# Shaping an antibody interface against YtzC

The target is the YtzC protein from Bacillales: MATRKSMDDFFQQCEDVIRFAQNEYNEANKQEHYNNDNYTEALNKIEETYNDLTGLAHSANGQQREQLHRMRLQLQQIQNSMILLDQ

The starting binder is an antibody Fv: VH: QITLKESGPTLVKPTQTLTLTCSFSGFSLSTPGGAVGWIRQPPGKALEWLALITFRDYKYHTTSLKTRLTISKDTSKNQVVLTMTNMDPVDTATYYCARLLLDMDTDAFFYDIWGQGTTVTVSS VL: ELVLTQPPSVSAAPGQKVTISCSGSSTDFATLKVSWYQQLPGTAPKLLIYDNNKRPSGIPDRFSGSKSGTSATLGITGLQTGDEADYYCGTVVGLHAQWVFGGGTELTVL

Folding the sequences together gives this model.
Amino acid sequence: MATRKSMDDFFQQCEDVIRFAQNEYNEANKQEHYNNDNYTEALNKIEETYNDLTGLAHSANGQQREQLHRMRLQLQQIQNSMILLDQ
Amino acid sequence: QITLKESGPTLVKPTQTLTLTCSFSGFSLSTPGGAVGWIRQPPGKALEWLALITFRDYKYHTTSLKTRLTISKDTSKNQVVLTMTNMDPVDTATYYCARLLLDMDTDAFFYDIWGQGTTVTVSS
Amino acid sequence: ELVLTQPPSVSAAPGQKVTISCSGSSTDFATLKVSWYQQLPGTAPKLLIYDNNKRPSGIPDRFSGSKSGTSATLGITGLQTGDEADYYCGTVVGLHAQWVFGGGTELTVL
Repeated sequence: MATRKSMDDFFQQCEDVIRFAQNEYNEANKQEHYNNDNYTEALNKIEETYNDLTGLAHSANGQQREQLHRMRLQLQQIQNSMILLDQ
Repeated sequence: QITLKESGPTLVKPTQTLTLTCSFSGFSLSTPGGAVGWIRQPPGKALEWLALITFRDYKYHTTSLKTRLTISKDTSKNQVVLTMTNMDPVDTATYYCARLLLDMDTDAFFYDIWGQGTTVTVSS
Repeated sequence: ELVLTQPPSVSAAPGQKVTISCSGSSTDFATLKVSWYQQLPGTAPKLLIYDNNKRPSGIPDRFSGSKSGTSATLGITGLQTGDEADYYCGTVVGLHAQWVFGGGTELTVL
């Protein structure tokens, strides 16, 4: 299932989700008037990405598993911060 | 001054449903600033995290008890309610509610203020 | 998943220093931030340290925290008999604000 090119595409997608979520977290932290639609979208994308990542870990090699592990921790940290951050 | 206080029955029978209320003051779950969690402690044993509810009404439960736990809030009353079904003698514990905070400068999470706890005995 | 292991008990004389360890079962713990809680006999837990090494207002500086790799440490200097308590480490883990506590450490001041 996971080829090297397919895994590289997924890692890029995951990094994009992390960046999107971090941006929405930072904007919510700064603004009185914040668009909740993007915040909810970021939370949903984190959930989807985390689930995809967990599935791919079963077919990943050792280096791929290490990178998936680091991304998993990043997704966990940003989601937990977003869950408690107020807008 | 921020306070939390647990209330509910002190004795329940096996198979019954336990309902506990956390009444708090000095902060609100209708506005920014935190979340309320439930933690229990069987006699002579360690703390065990149970559930969390946030001001956005996100609800989370410990995986092992997820099918038995329900958490809800009434923001107009500053209350959080935990319901636990199918009680068993092993669920005998002191139950605490506590406020979970995020330090936005460091992204650190911690339970900063705790209620006094309420002891629940499950016995026939 | 993540288990936080603490020694069941430690003891020291008044005025001495003691350390209490909190070891994570997973390398995940290396990146997580820990908080410490003091539970005096018959009372609710009280926040003692957060963000690995920060003291909330009202906690004296003889309480300290550190974390390196998968091990966190609570240090208490100038021990007093009023420090006899159970001490717990805790952290958020995984998605959905899941929380875990260590097994607790009973401190006896002899």

The site is mostly helical. It includes much of target Glu66 to Leu85, several residues between Tyr25 and Tyr50, and the loop residues Asp86 and Gln87 at the target's tail. Binder residues are labeled heavy or light, and numbering is sequential along each chain.

All structures are modeled, and the effects on binding are estimates that no experiment has tested. Each step starts from the running best and is compared with it.

## Light CDR1 and the heavy-chain loops

Step 1 makes light p.Thr31Tyr, and predicted affinity increases. Both side chains rest against target Leu73 from CDR1, but the aromatic ring plausibly covers that leucine more fully. The mutation is carried forward.

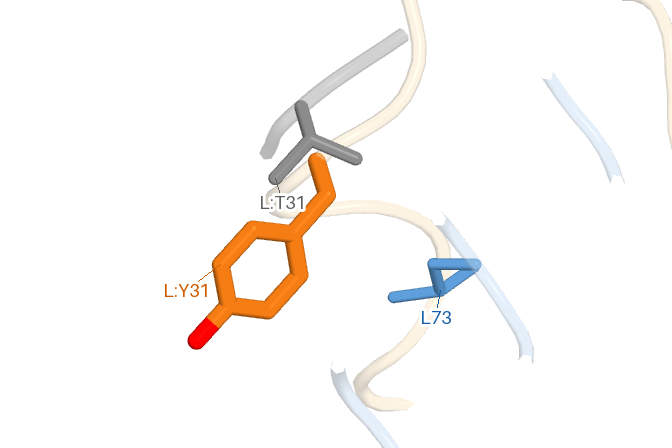
Light p.Thr31Tyr beside target Leu73, with the old side chain gray, the new one orange and the target blue. The close-ups each come from a single predicted structure, whose polar contacts are dashed; the text goes by what most predictions agree on, which may be fewer bonds.

Step 2, heavy p.Leu100Asp/light p.Leu95Val, gives a far poorer predicted binder. In the running best, heavy Leu100 meets target Leu84, while light Leu95 lies against target Glu47, Tyr50, Gln76 and Gln79. The variant cannot be placed reliably, so its contacts are unknown. Burying a carboxylate beside a leucine is probably costly, although the two CDR3 mutations cannot be judged separately.

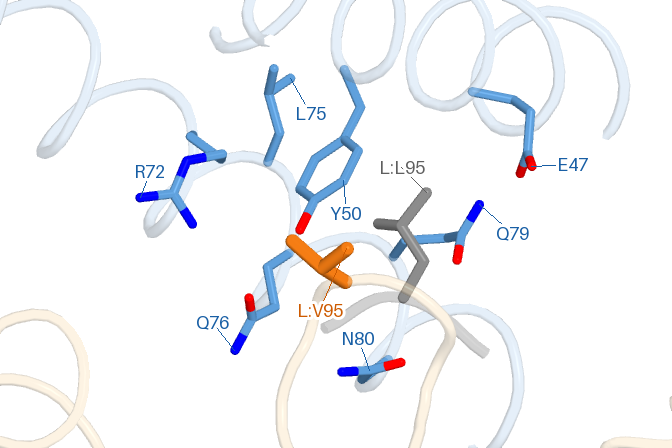
Light p.Leu95Val, overlaid on the earlier pose, with target Glu47, Tyr50, Gln76 and Gln79.

With heavy p.Phe55Gln/p.Met104Thr in step 3, predicted affinity increases. Heavy position 55, in CDR2, stays against target Asp86, where a polar amide may suit better than a phenyl ring. Heavy position 104, in CDR3, leaves target Leu85 and only grazes Tyr25. Heavy Arg56 also gains a hydrogen bond to target Tyr34. Either mutation could be responsible, and both join the running best.

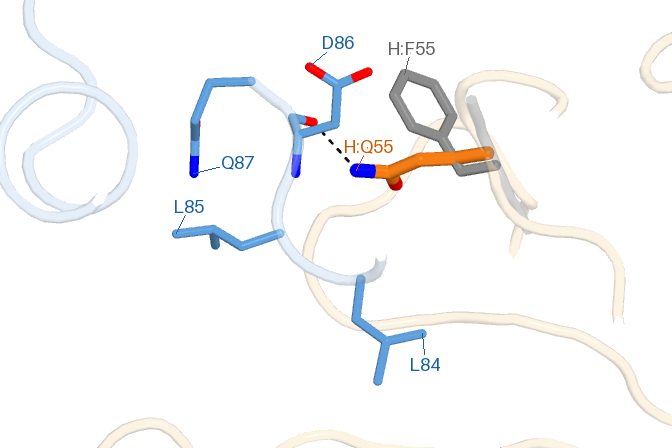
Heavy p.Phe55Gln with target Leu84, Leu85, Asp86 and Gln87.

Step 4 combines heavy p.Ala35Leu/light p.Tyr31Gln, and predicted affinity decreases sharply. Beforehand, light Tyr31 contacts target His69 and Leu73 and hydrogen-bonds to Glu66, while heavy Ala35, in CDR1, just reaches target Leu84. No dependable arrangement emerges for the variant. Loss of the ring, crowding by the larger leucine, or both may be the cause.

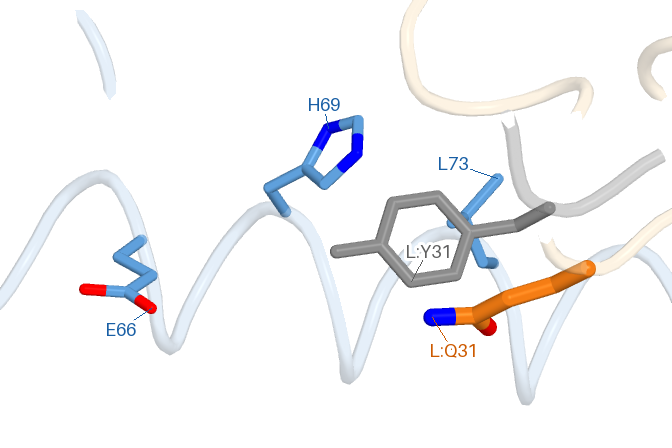
Light p.Tyr31Gln with target Glu66, His69 and Leu73.

## The CDR3 loops along the target helix

Heavy p.Leu102Thr, in step 5, is a poorer predicted binder. Leucine spans target Ser81 and Leu84, whereas threonine keeps only Leu84. Nearby, heavy Asp107 trades a backbone hydrogen bond to target Gln77 for a bond to Ser81. The shorter, more polar threonine probably fills this space less well.

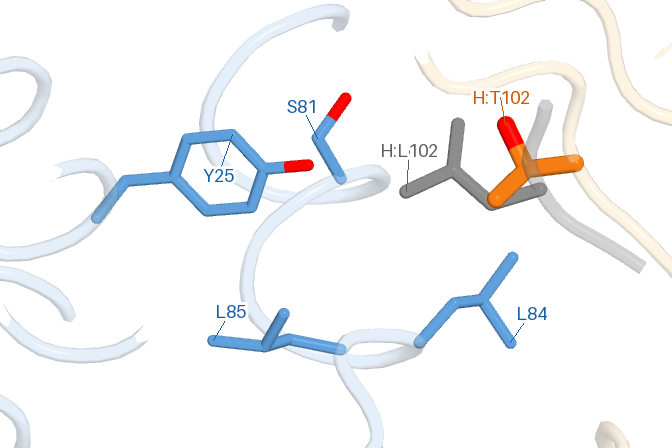
Heavy p.Leu102Thr with target Tyr25, Ser81, Leu84 and Leu85.

Step 6 introduces light p.Gly94Pro/p.His96Gln, with a large decrease in predicted affinity. Both original residues hydrogen-bond through their backbones to target Asn80, and the histidine also bonds to target Glu47 and Gln79. The variant's placement is too uncertain to interpret. Proline restricts the backbone and may distort the loop, but losing histidine could also matter.

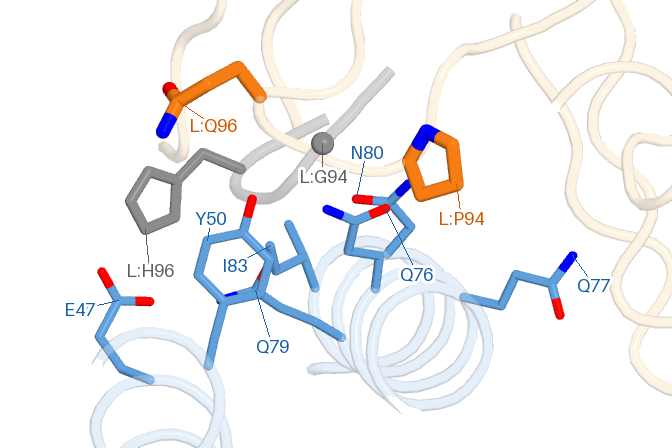
Light p.Gly94Pro/p.His96Gln with target Glu47, Gln79 and Asn80.

In step 7, heavy p.Phe109Ile yields a better predicted binder and becomes the running best. Isoleucine retains the contacts with target Asn80 and Leu84 but gives up Ser81. Meanwhile, heavy Leu102 reaches target Leu85, and heavy Asp107 bonds to target Tyr25 in place of Gln77. A smaller hydrophobic side chain may let the loop settle more comfortably.

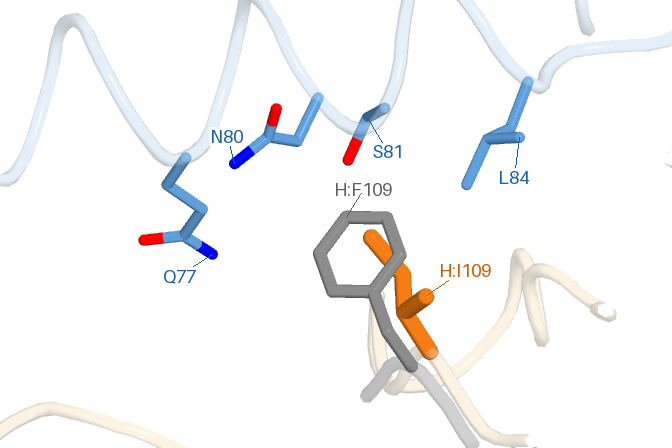
Heavy p.Phe109Ile with target Gln77, Asn80, Ser81 and Leu84.

## Heavy CDR2 and CDR1 at the target's tail

Step 8, heavy p.Arg56Thr, leaves predicted affinity about the same. The CDR2 arginine lies against target Tyr39 and hydrogen-bonds to Tyr34 and the Leu85 backbone; threonine merely brushes target Ile83 and Gln87. The contacts do not explain why so much can be lost at so little cost. The running best keeps arginine.

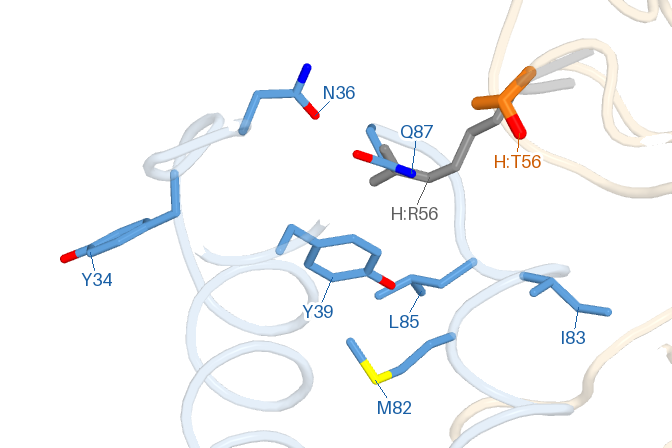
Heavy p.Arg56Thr with target Tyr34, Tyr39, Ile83, Leu85 and Gln87.

Step 9 places heavy p.Gly34Ile in CDR1, and predicted affinity increases. Direct contact is marginal, with target Asp86 before and Leu84 after. However, neighboring heavy Gly33 switches its backbone hydrogen bond from target Asp86 to the backbone of Leu84. Isoleucine, which is much less flexible than glycine, may therefore act by shaping the loop. It is carried forward.

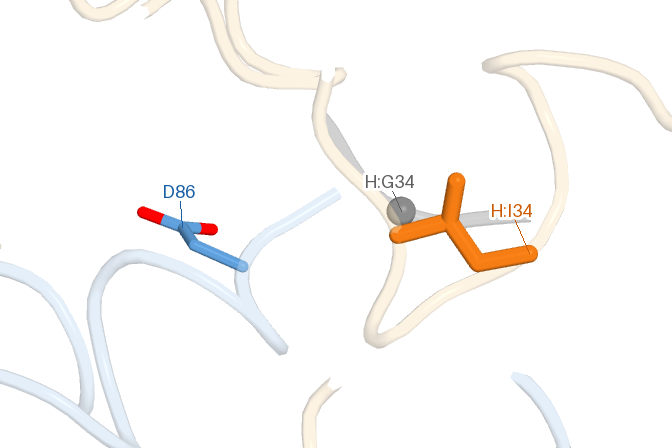
Heavy p.Gly34Ile with target Asp86.

## The CDR3 loops and their surroundings

After light p.Leu95Asn in step 10, predicted affinity is essentially unchanged. Asparagine preserves the contacts with target Tyr50 and Gln76 and replaces packing against Gln79 with a hydrogen bond. Light His96 loses its backbone bond to that same glutamine, so gain and loss may cancel. Leucine stays.

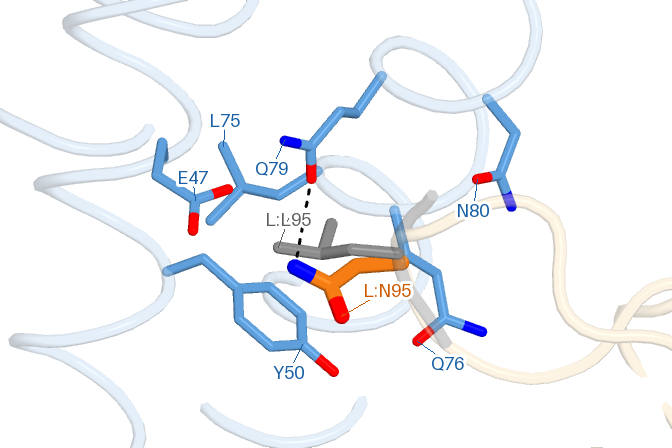
Light p.Leu95Asn with target Tyr50, Gln76 and Gln79.

Step 11 makes heavy p.Thr104Pro, and predicted affinity decreases. In the running best, threonine now sits against target Asn29, which proline scarcely reaches. The weaker contact or proline's constraint on the backbone could account for the decline.

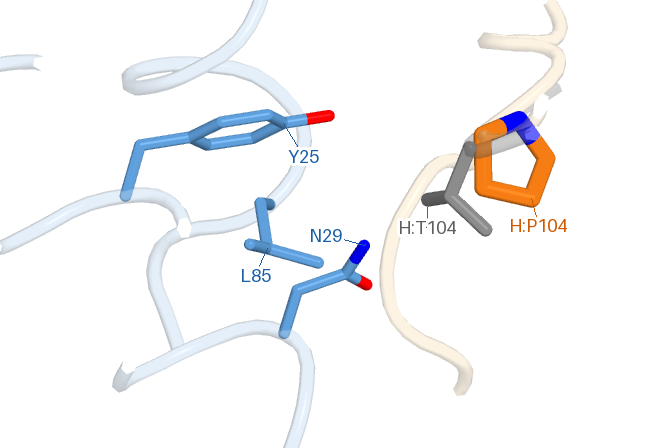
Heavy p.Thr104Pro with target Tyr25, Asn29 and Leu85.

Light p.Gly94Arg, in step 12, is a much poorer predicted binder. The backbone bond to target Asn80 disappears, and arginine instead contacts target Tyr50 and hydrogen-bonds to Asn51. The whole binder shifts, and heavy Tyr58 loses its hold on target Asp86. Accommodating this long, charged side chain appears to cost more than its new contacts return.

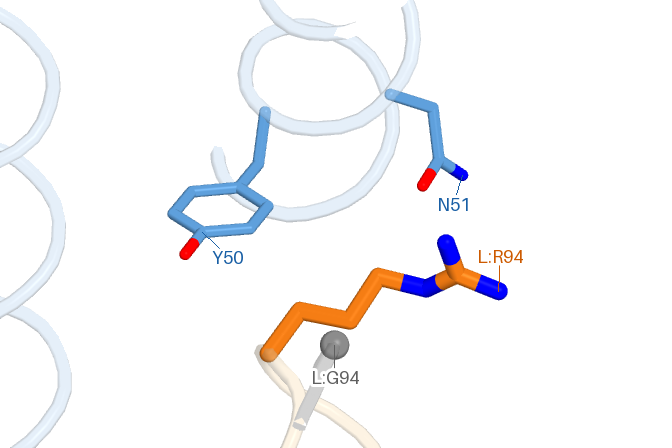
Light p.Gly94Arg with target Tyr50 and Asn51, the old binder overlaid on the new pose.

Step 13 pairs heavy p.Tyr60His/p.Ile109Glu, and predicted affinity decreases greatly. In CDR2, histidine retains little of tyrosine's contact with target Ile83. Glutamate still meets target Leu84 but no longer Asn80, and light Gly94, His96 and Ala97 all lose their backbone bonds to that asparagine. A charge here may disrupt the region where both chains meet the helix, though neither mutation is tested alone.

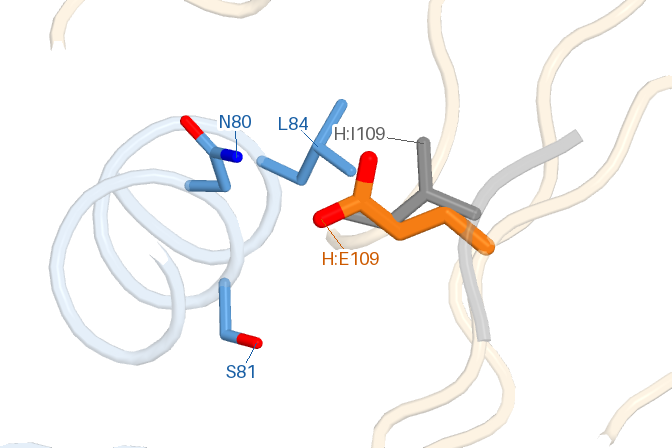
Heavy p.Ile109Glu with target Asn80, Ser81 and Leu84.

## Light CDR3 and the edge of light CDR1

In step 14, light p.Gly94Asn has little effect on predicted affinity and is not adopted. Like glycine, asparagine makes the backbone bond to target Asn80. Set beside the arginine variant, this suggests that a side chain is acceptable here provided the backbone interaction survives.

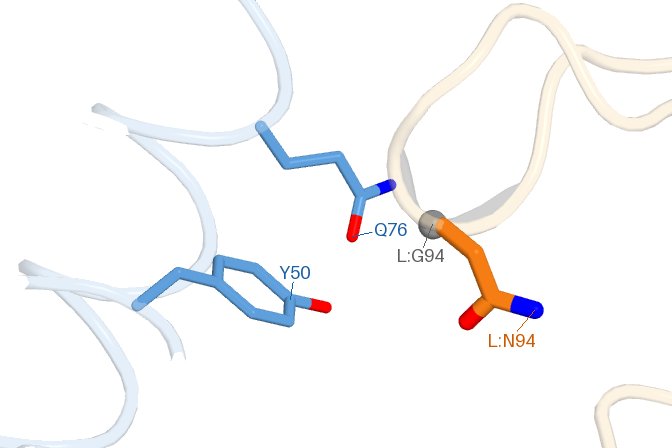
Light p.Gly94Asn with target Tyr50 and Gln76.

Step 15, light p.Thr27Leu, gives a comparable predicted binder. Either side chain only skims target His69, so this CDR1 position probably offers little surface to bury. Threonine remains.

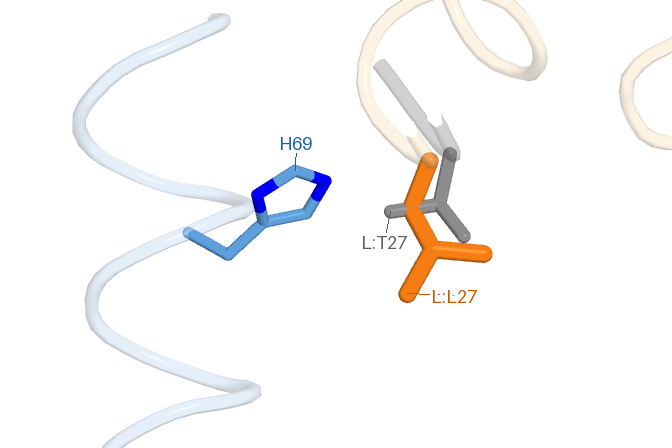
Light p.Thr27Leu with target His69.

With light p.Val92Pro in step 16, predicted affinity holds roughly steady. Valine rests on target Asn80, whereas proline makes only glancing contact with it and Gln76. Light His96 and Ala97 lose their backbone bonds to target Asn80, while light Gly94 gains one to target Gln76. This bond and new packing elsewhere may compensate. The mutation is not kept.

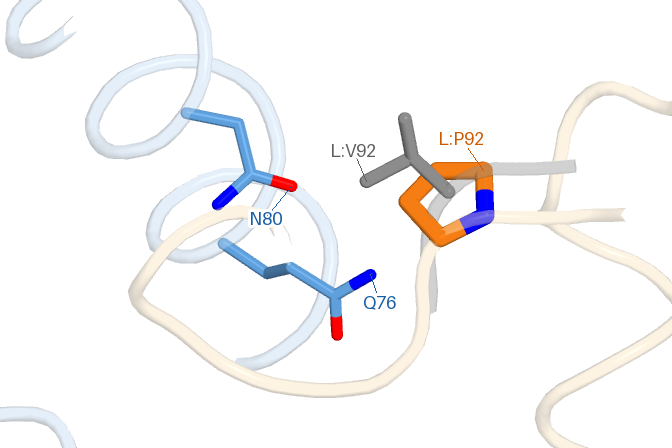
Light p.Val92Pro with target Gln76 and Asn80.

## The whole interface

The overall best design is the one from step 9: VH: QITLKESGPTLVKPTQTLTLTCSFSGFSLSTPGIAVGWIRQPPGKALEWLALITQRDYKYHTTSLKTRLTISKDTSKNQVVLTMTNMDPVDTATYYCARLLLDTDTDAIFYDIWGQGTTVTVSS VL: ELVLTQPPSVSAAPGQKVTISCSGSSTDFAYLKVSWYQQLPGTAPKLLIYDNNKRPSGIPDRFSGSKSGTSATLGITGLQTGDEADYYCGTVVGLHAQWVFGGGTELTVL

It carries heavy p.Gly34Ile/p.Phe55Gln/p.Met104Thr/p.Phe109Ile and light p.Thr31Tyr. It is a far better predicted binder than the start, and its interface is modeled with confidence.

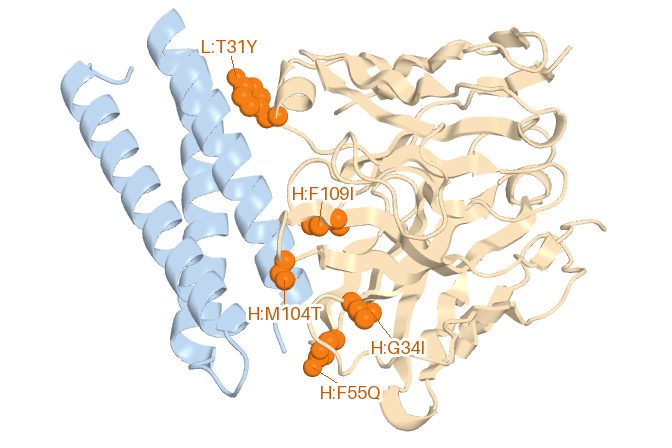
The final complex, with the target pale blue, the binder pale orange and side chains that differ from the start as orange spheres.

The predictions favor an aliphatic cluster around target Leu84, formed by heavy Leu100, Leu102 and Ile109, with heavy Tyr58 and Tyr60 covering target Ile83. Beside it, the backbones of light Gly94, His96 and Ala97 hydrogen-bond to target Asn80. Farther along the helix, tyrosine is favored at light position 31 against target Leu73, near a salt bridge between light Asp28 and target Arg72 that no step varies. Heavy Ile34 is preferred to glycine, and the polar heavy Gln55 and Thr104 are favored as a pair.

Heavy position 56 and light positions 27, 92, 94 and 95 each tolerate a substitution without clear benefit. The predictions disfavor threonine at heavy 102, proline at heavy 104 and arginine at light 94. On the less direct evidence of paired mutations, they also argue against acidic residues in the aliphatic cluster, added bulk at heavy 35 and proline at light 94.